An aspartate sits among the alanines of one helix in the cytoplasmic domain of a bacterial cation efflux protein, a negative charge surrounded by small nonpolar side chains. That helix and the loops beside it are the site an antibody Fv is designed to cover. All structures and outcomes here come from computation, with nothing measured in the lab.

The target sequence: MIDGIRELAADVPAIERVHEVLTMHMGPDFLLVNISVKFAPGTVAADMEAAIAGLDARIKGSYPEARRIFVEAEGRAGA

The starting antibody: VH: QVQLVQSGAEVKKPGASVKVSCKASGYDLLIFSLHWVRQAPGQGLEYMGWIIIVTGKTNYAQKFQGRVTMTRDTSISTVYMEVRRLRSDDTAVYYCATFTRRSDVWGQGTLVTVSS VL: DIVMTQSPSSLSASVGDRVTITCRASQNIEDYLHWYQHEPGKAPKLLIYAANTLQGGVTSRFSGSGSGTDFTLTISTLQPEDFATYYCLQVKGRLPTFGGGTKVDIK

Modelled complex:
């Protein structure tokens, strides 16, 4: 699962790097997912929003138990 | 590779509407926003607005608010941009684009001519 | 929203010249600025993104500098294919905006 989620995130063009994928079981059929990513330098805000919403849809399509997904963006300059 | 193919040139009268299509291929469109830009004869590039494909959310530049509508049909990987109540100063080449840094891709442009 | 003031609006130069083009933003946009080359009848071509990063496949004669509000595009040794119009695009705001453009003509 973690490797599959990482692969889905890495396939998003606006995402330059996937740092960490963490999962927590919140109960039966309920997985919380936290994904830390770095967006490409100079990414338009709308494209960041699109990438996050699209990645959420992809993960839920492949892993329906991932009912809560958080995407954290790494600070651009501190990378 | 992502390609964006736009509909053909159009000639319209003042007061009419035009709907330009932008079809994507080679890529899952749902992870993009699509941006629209125009250039009138002898003028610079003018940003019009964007649509987030997966949600349908849009944002338009102030100049176009109320006259422009962007929509999508994800089943055919196509975005539409409609300009209503056309004026002669809407004569321009209209471009759709993705702005992802690895694949900054533009459509070929669609000439819209508004003349009486 | 964010206004981009580009200068000069046009210039004449010879092959081999060093050319500089500037953009000023009406507010701090950090490094959220792109430079485009545009020839009439063709789609714009990305040269520099994030103020100073050269796009893949673009000749190293092009360079970008600046941050915050003041930005510069430099062509170190002008070539015949470089006669075009150049635009900056800010992408910090919710809506991107272009500068007015700089037409580089042969002299």
């Amino acid at each position: 699962m973690i490797d599959g989620i990482r692969e889905l995130a890495a396939d998003v063009p606006a995402i330059e790097r996937v740092h960490e994928v963490l999962t927590m079981h919140m109960g039966p059929d309920f997985l919380l997912v936290n994904i830390s990513v770095k967006f490409a330098p100079g990414t338009v805000a709308a494209d960041m929003e699109a990438a996050i919403a699209g990645l959420d849809a992809r993960i839920k399509g492949s892993y329906p138990e991932a009912r809560r997904i958080f995407v954290e963006a790494e600070g651009r300059a501190g990378a | 590779q992502v390609q964006l193919v736009q509909s053909g040139a159009e000639v319209k009268k003042p007061g009419a509407s035009v709907k330009v299509s932008c079809k994507a291929s080679g890529y899952d469109l749902l992870i993009f926003s699509l941006h629209w830009v125009r250039q009138a004869p002898g003028q610079g590039l003018e940003y019009m607005g964007w649509i987030i494909i997966v949600t349908g959310k849009t944002n338009y530049a102030q100049k176009f608010q109320g006259r422009v509508t962007m929509t999508r049909d994800t089943s055919i990987s196509t975005v539409y941009m409609e300009v209503r109540r056309l004026r002669s100063d809407d004569t321009a080449v209209y471009y759709c684009a993705t702005f992802t840094r690895r694949s900054d891709v533009w459509g070929q442009g669609t000439l819209v001519t508004v003349s009486s | 929203d964010i206004v981009m003031t580009q200068s000069p609006s046009s210039l004449s130069a010879s092959v081999g010249d060093r050319v500089t083009i500037t953009c000023r933003a009406s507010q701090n946009i950090e490094d959220y600025l792109h430079w485009y080359q545009h020839e009439p009848g063709k789609a714009p071509k990305l040269l520099i993104y994030a103020a100073n990063t050269l796009q893949g496949g673009v000749t190293s004669r092009f360079s970008g500098s600046g941050s915050g509000t003041d930005f510069t595009l430099t062509i170190s040794t002008l070539q015949p294919e470089d006669f075009a119009t150049y635009y900056c695009l800010q992408v910090k705001g919710r809506l991107p905006t272009f500068g007015g453009g700089t037409k580089v003509d042969i002299k």

Antibody residues are marked HC (heavy chain) or LC (light chain) and numbered sequentially along each chain, while unmarked residues belong to the target. The aspartate is D47, and it starts out hydrogen bonded to HC S33 and HC H35. The heavy chain covers the helix and the loop around P13, and the light chain meets the loop from P41 to V44. Each candidate is compared with the current lead, the best design so far.

The first candidate combines HC I31V and HC R102H. The isoleucine rests against V12, P13, G54 and R58, while the arginine only grazes P13 and E16. This candidate ranks higher and becomes the current lead. Valine keeps the isoleucine's partners except P13, and histidine makes no lasting contact, so the contacts do not explain the gain and neither mutation can take the credit alone.

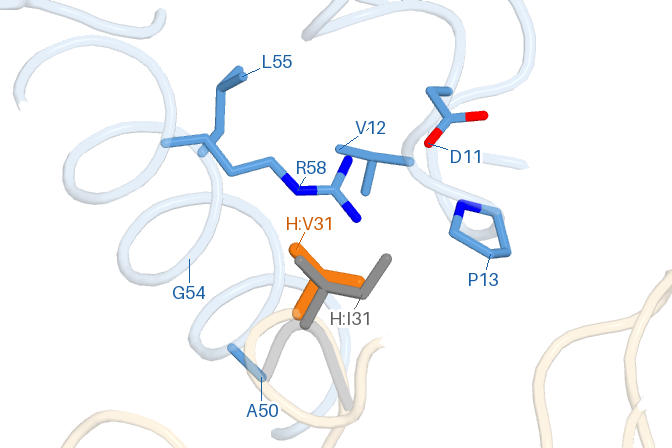
HC I31V beside V12, P13, G54 and R58, with the old side chain gray, the new one orange and target residues blue. Each close-up shows one of several predicted models, with close polar atoms joined by dashes; the text counts only contacts that most of the models share.

HC T100L replaces a CDR-H3 threonine that just brushes P13. The ranking holds steady, so the mutation is not kept. Leucine packs against P13, and HC R101 gains a hydrogen bond to the backbone of I15, but these additions apparently count for little.

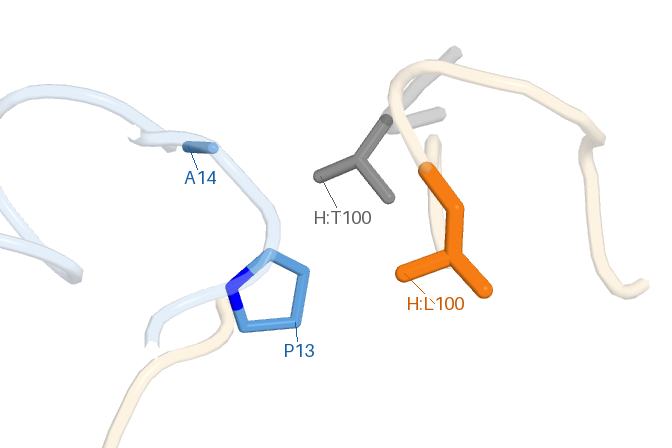
HC T100L near P13 and A14.

LC D31N takes the charge off a CDR-L1 aspartate that forms a salt bridge with R76. The candidate ranks level with the current lead, which stays. The bridge disappears, as does the HC S33 backbone hydrogen bond to D47. Perhaps water competes well for these charges, leaving their pairing with little net value.

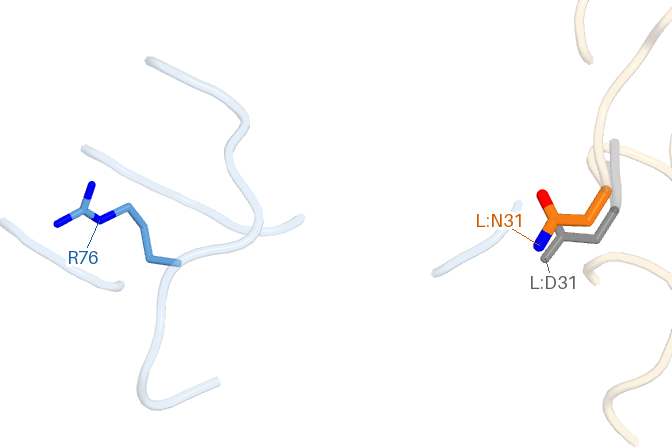
LC D31N beside R76.

Two aromatic positions change together in HC F32L and LC Y32F. The phenylalanine lies against P13, and the tyrosine against G42 and R76. The pair ranks far lower, and the antibody can no longer be placed reliably on the target. Aromatic rings pack well on proline, so losing the ring at P13 is a plausible cause, though the missing tyrosine hydroxyl could contribute.

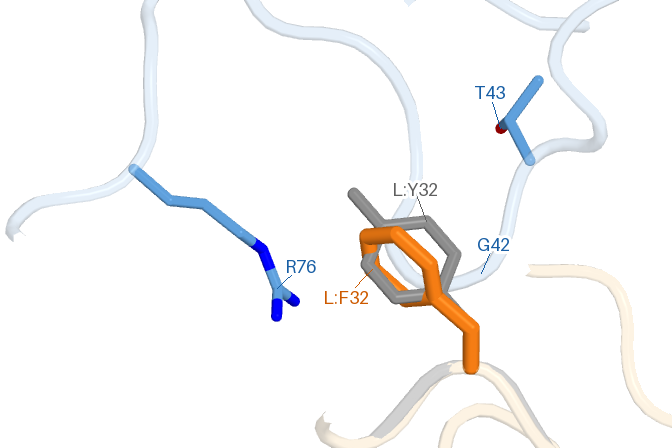
LC Y32F near G42, T43 and R76, with the candidate laid onto the current lead's pose.

Next come LC A50D, at an alanine touching P41, and LC V91M, at a valine touching G42 and V44. Together they rank far lower. The aspartate pairs with R76 and hydrogen bonds to the G42 backbone, and methionine still reaches V44. However, LC H34 loses its own bond to that backbone, LC Y32 leaves G42 and bonds to R76, and HC H35 comes off V44. The larger side chains may spoil a close fit around this loop.

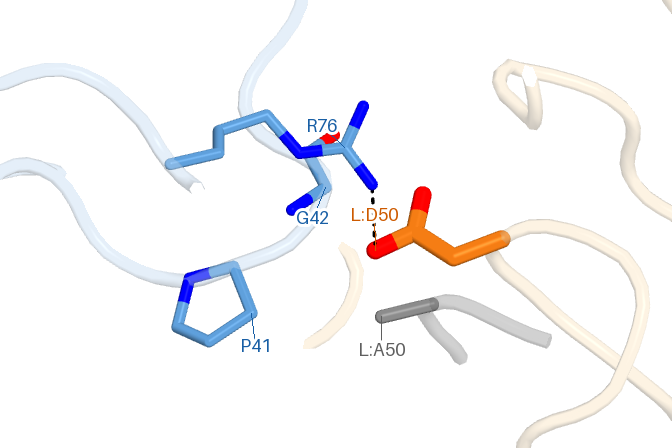
LC A50D with P41, G42 and R76.

HC S33L replaces a serine that sits against A46 and hydrogen bonds to D47 through both side chain and backbone. With it comes HC T55I, at a threonine that skims A53. The result ranks far lower, with no dependable pose to inspect. Leucine may be too bulky so near the helix, although the two effects cannot be separated.

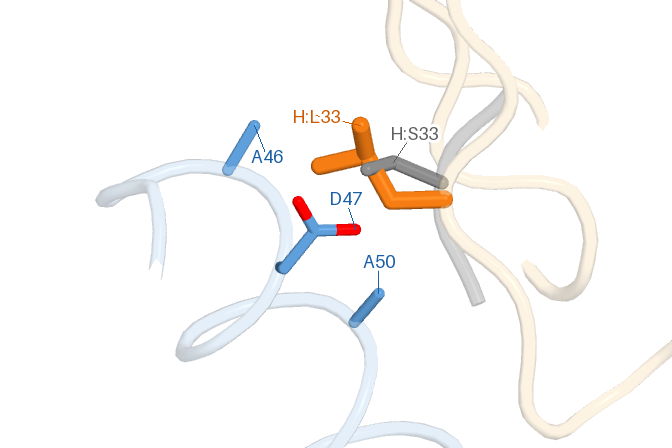
HC S33L near A46, D47 and A50, with the candidate overlaid on the current lead's pose.

HC L30V and LC E30D shorten two residues on the fringe, the leucine faintly touching A50 and G54 and the glutamate just reaching R76. The ranking is essentially unchanged, and neither is kept. Valine now packs against R58 and HC T100 against D47, while the new aspartate has no steady partner and LC D31 loses its salt bridge. Once again, pairing with R76 looks dispensable.

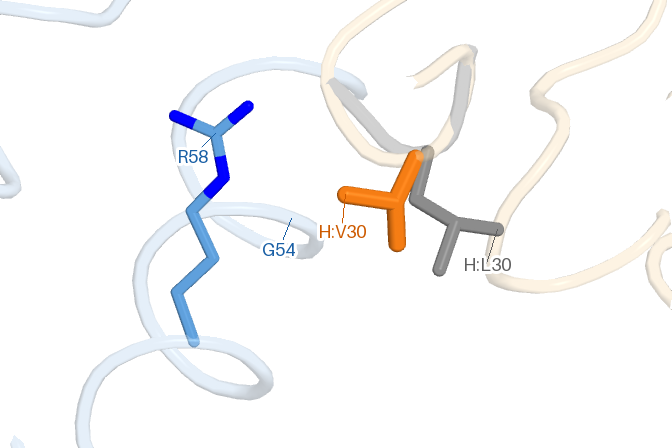
HC L30V beside G54 and R58.

HC H35E changes a histidine that packs against V44 and hydrogen bonds to D47, and LC D31N again removes the aspartate paired with R76. This combination ranks far lower. Neither new residue holds a contact, and LC P96 slips off V44. Since LC D31N alone makes little difference, the glutamate is the likely cause: it puts a negative charge near D47 where a hydrogen bond partner used to be.

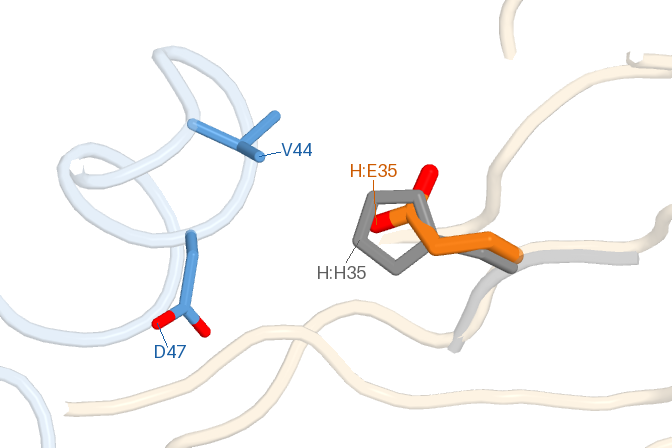
HC H35E with V44 and D47.

Another candidate pairs HC S33N, at the serine facing A46 and D47, with LC P96I, at a CDR-L3 proline resting on V44. It ranks far lower than the current lead. Asparagine still hydrogen bonds to D47 and packs against D47 and A50 in place of A46. Isoleucine keeps V44, though HC H35 loses it. Crowding at the helix or a reshaped CDR-L3 could be responsible.

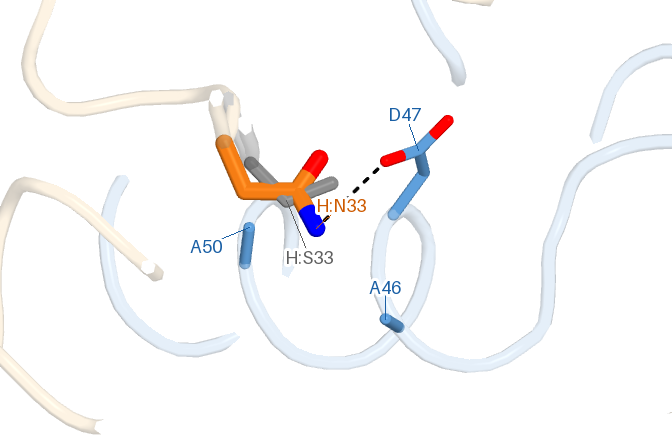
HC S33N among A46, D47 and A50.

HC V54L enlarges a CDR-H2 valine lying on A53, while LC E30D again trims the glutamate that grazes R76. The two designs rank about equally, and the current lead stands. Leucine keeps the A53 contact and aspartate makes no stable one, suggesting that either nonpolar side chain can cover this part of the helix.

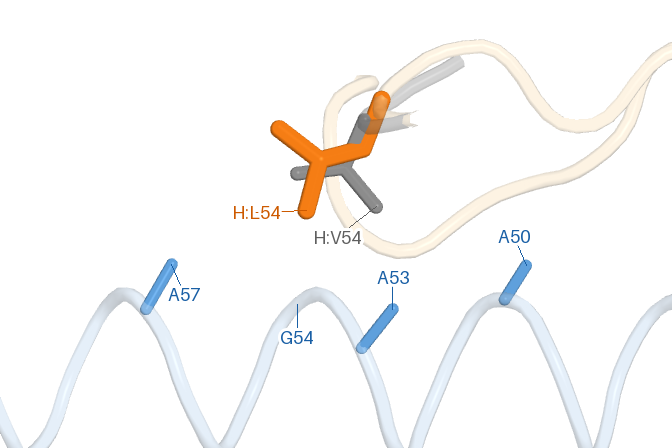
HC V54L near A50, A53, G54 and A57.

In CDR-H3, HC F99S and HC R101H replace residues that pack against V44 and A40, respectively. The candidate ranks about the same and is set aside. Histidine still meets A40, serine only skims V44 and D47, and the HC S33 backbone bond to D47 is lost. The ring may be expendable because other side chains also surround V44.

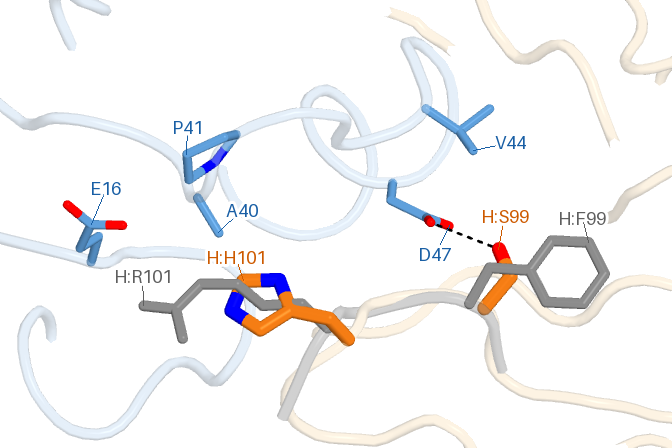
HC F99S and HC R101H with E16, A40, V44 and D47.

HC F32P, on its own, swaps out the phenylalanine that lies against P13. It ranks far lower. The new proline makes only glancing contact with D47 and A50, and its neighbors let go too: HC Y27 leaves P13, and HC V31 leaves V12 and G54. Besides removing the aromatic ring, proline restricts the backbone and probably distorts CDR-H1.

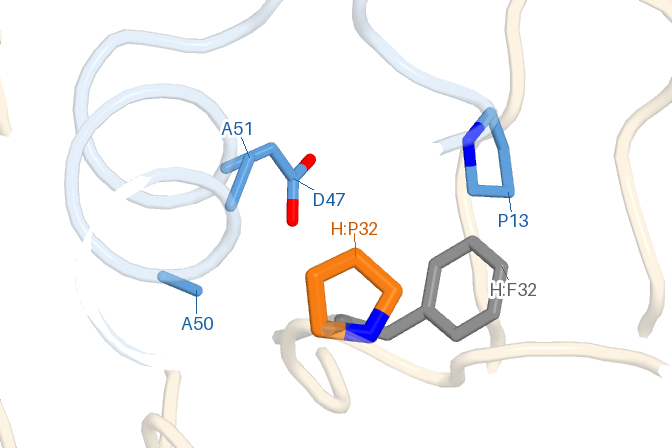
HC F32P with P13, D47, A50 and A51.

HC S33A removes the hydroxyl from the serine that touches A46 and hydrogen bonds to D47. The candidate ranks higher and takes over as the current lead. Alanine packs against A46 and D47 without the serine's hydrogen bonds, and HC H35 no longer touches V44. A hydroxyl must shed water to enter an interface, so a plain methyl may suit this alanine-rich spot better. A tight space would also fit the results with leucine and asparagine.

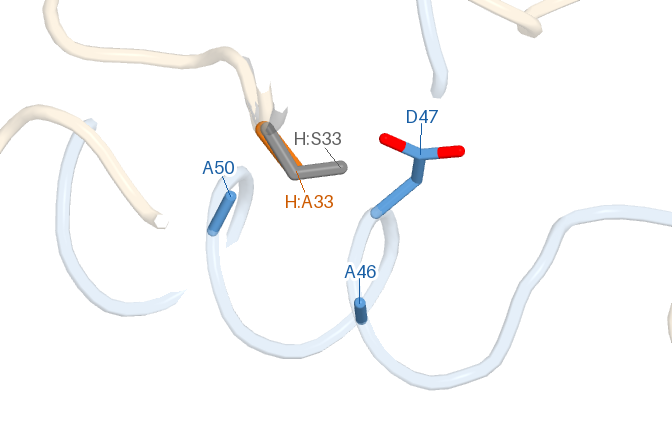
HC S33A beside A46, D47 and A50.

HC A33S puts serine back in place of the alanine on A46 and D47, and HC V54T alters the valine on A53 and G54. The pair ranks far lower. Serine hydrogen bonds to D47 again, and threonine touches only A53. In CDR-H3, HC T100 shifts from A14 to P13 and HC R101 loses a salt bridge with E16. Undoing the alanine probably explains part of the drop, and a polar threonine on a nonpolar patch may add to it.

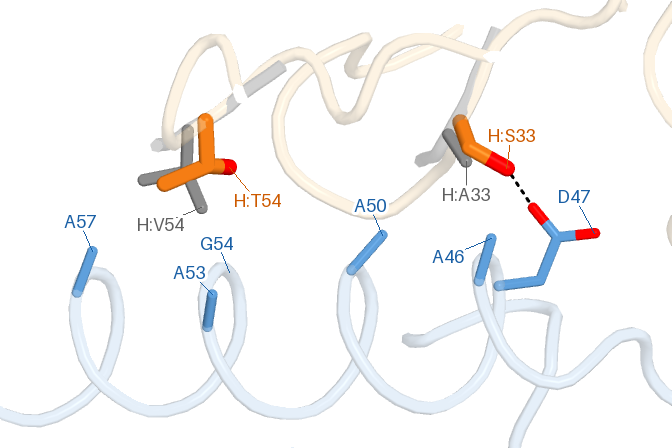
HC A33S and HC V54T with A46, D47, A53 and G54.

HC F32Y adds a hydroxyl to the ring on P13, and HC H102D replaces a histidine that scarcely reaches the same proline. The ranking is effectively tied, so the current lead remains. Tyrosine preserves the P13 packing, consistent with the ring being what matters, and aspartate has no regular partner. The salt bridge from HC R101 to E16 is lost here too, without an evident net cost.

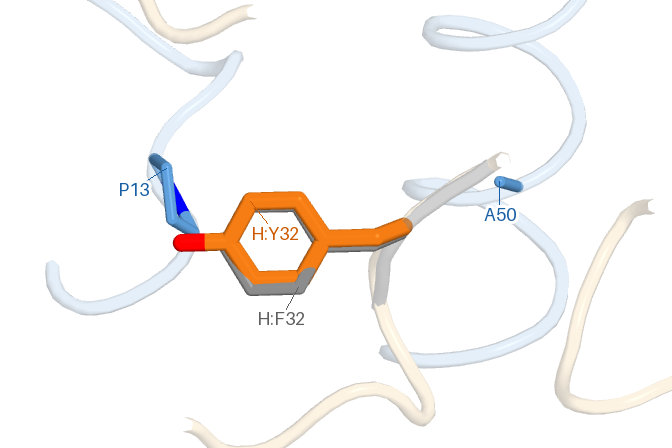
HC F32Y near P13 and A50.

HC V31G strips away the side chain touching V12, G54 and R58, while LC V91W puts a large ring in place of a valine on V44. This candidate ranks far lower. Glycine forms a backbone hydrogen bond with A51, and tryptophan spreads across G42, T43 and V44 as HC F99 loses V44. Lost packing in CDR-H1 and crowding at the target's loop are both plausible causes.

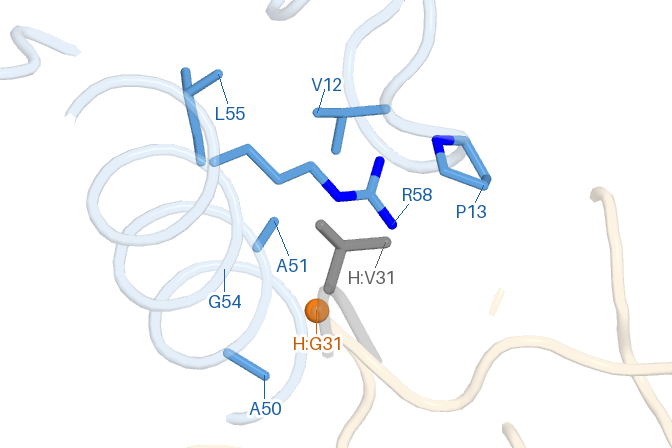
HC V31G with V12, A51, G54 and R58.

HC L30I reshapes the leucine that brushes A50 and G54, and HC I52A cuts back an isoleucine lying across E49 and A50. Together they rank far lower. HC I30 remains marginal, while HC A52 keeps A50 but no longer reaches E49. Thinner cover over the helix seems the likelier reason, though neither mutation is tested alone.

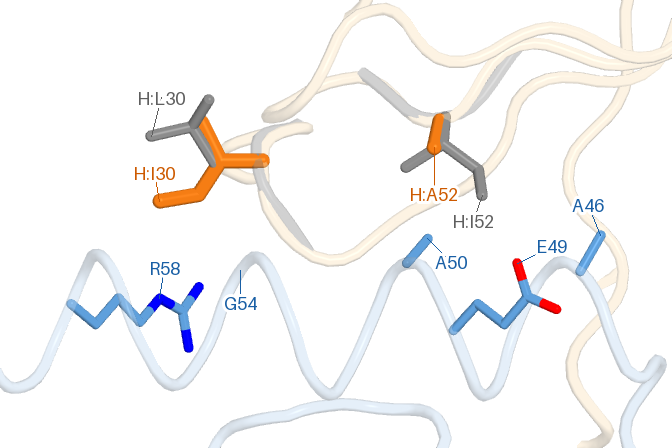
HC I52A and HC L30I with E49, A50, G54 and R58.

LC Y32H puts a smaller, more polar ring in place of the tyrosine against G42. It ranks on a par with the current lead and is not adopted. Histidine touches G42 and T43 only lightly, but LC V91 picks up G42, which may compensate. This tolerance hints that HC F32L is the more damaging half of its earlier pairing with LC Y32F.

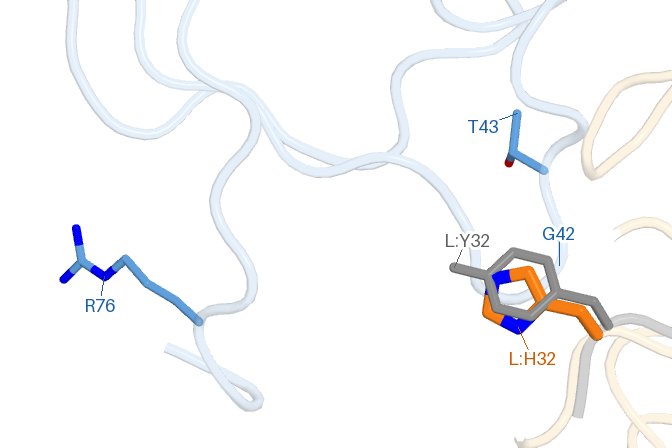
LC Y32H near G42, T43 and R76.

The best design overall carries HC I31V, HC S33A and HC R102H. It ranks far higher than the starting antibody, and its interface is predicted with confidence.

Its sequence: VH: QVQLVQSGAEVKKPGASVKVSCKASGYDLLVFALHWVRQAPGQGLEYMGWIIIVTGKTNYAQKFQGRVTMTRDTSISTVYMEVRRLRSDDTAVYYCATFTRHSDVWGQGTLVTVSS VL: DIVMTQSPSSLSASVGDRVTITCRASQNIEDYLHWYQHEPGKAPKLLIYAANTLQGGVTSRFSGSGSGTDFTLTISTLQPEDFATYYCLQVKGRLPTFGGGTKVDIK

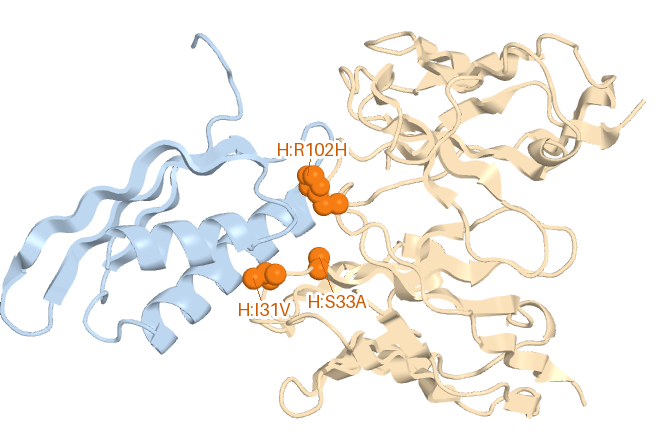
The whole final complex, with the target pale blue, the antibody pale orange and the side chains that differ from the start as orange spheres.

Against this target, the predictions favor a close, largely nonpolar fit around D47. Alanine is the preferred residue of those tried at HC 33, with HC H35 supplying the hydrogen bond to the aspartate. They also favor phenylalanine or tyrosine at HC 32 against P13. Paired mutations point, less firmly, to valine at HC 31, isoleucine at HC 52 and valine or leucine at HC 54 along the helix. On the loop from P41 to V44, the favored arrangement keeps the compact LC A50, LC V91 and LC P96, with LC H34 bonded to the G42 backbone.

There is more freedom from HC 99 to HC 102 and from LC 30 to LC 32, and salt bridges to R76 appear to add little to predicted binding. The changes to avoid are bulk at HC 33, an acid facing D47, proline at HC 32, stripped-down side chains at HC 31 or HC 52, and larger residues pressed against the loop around G42.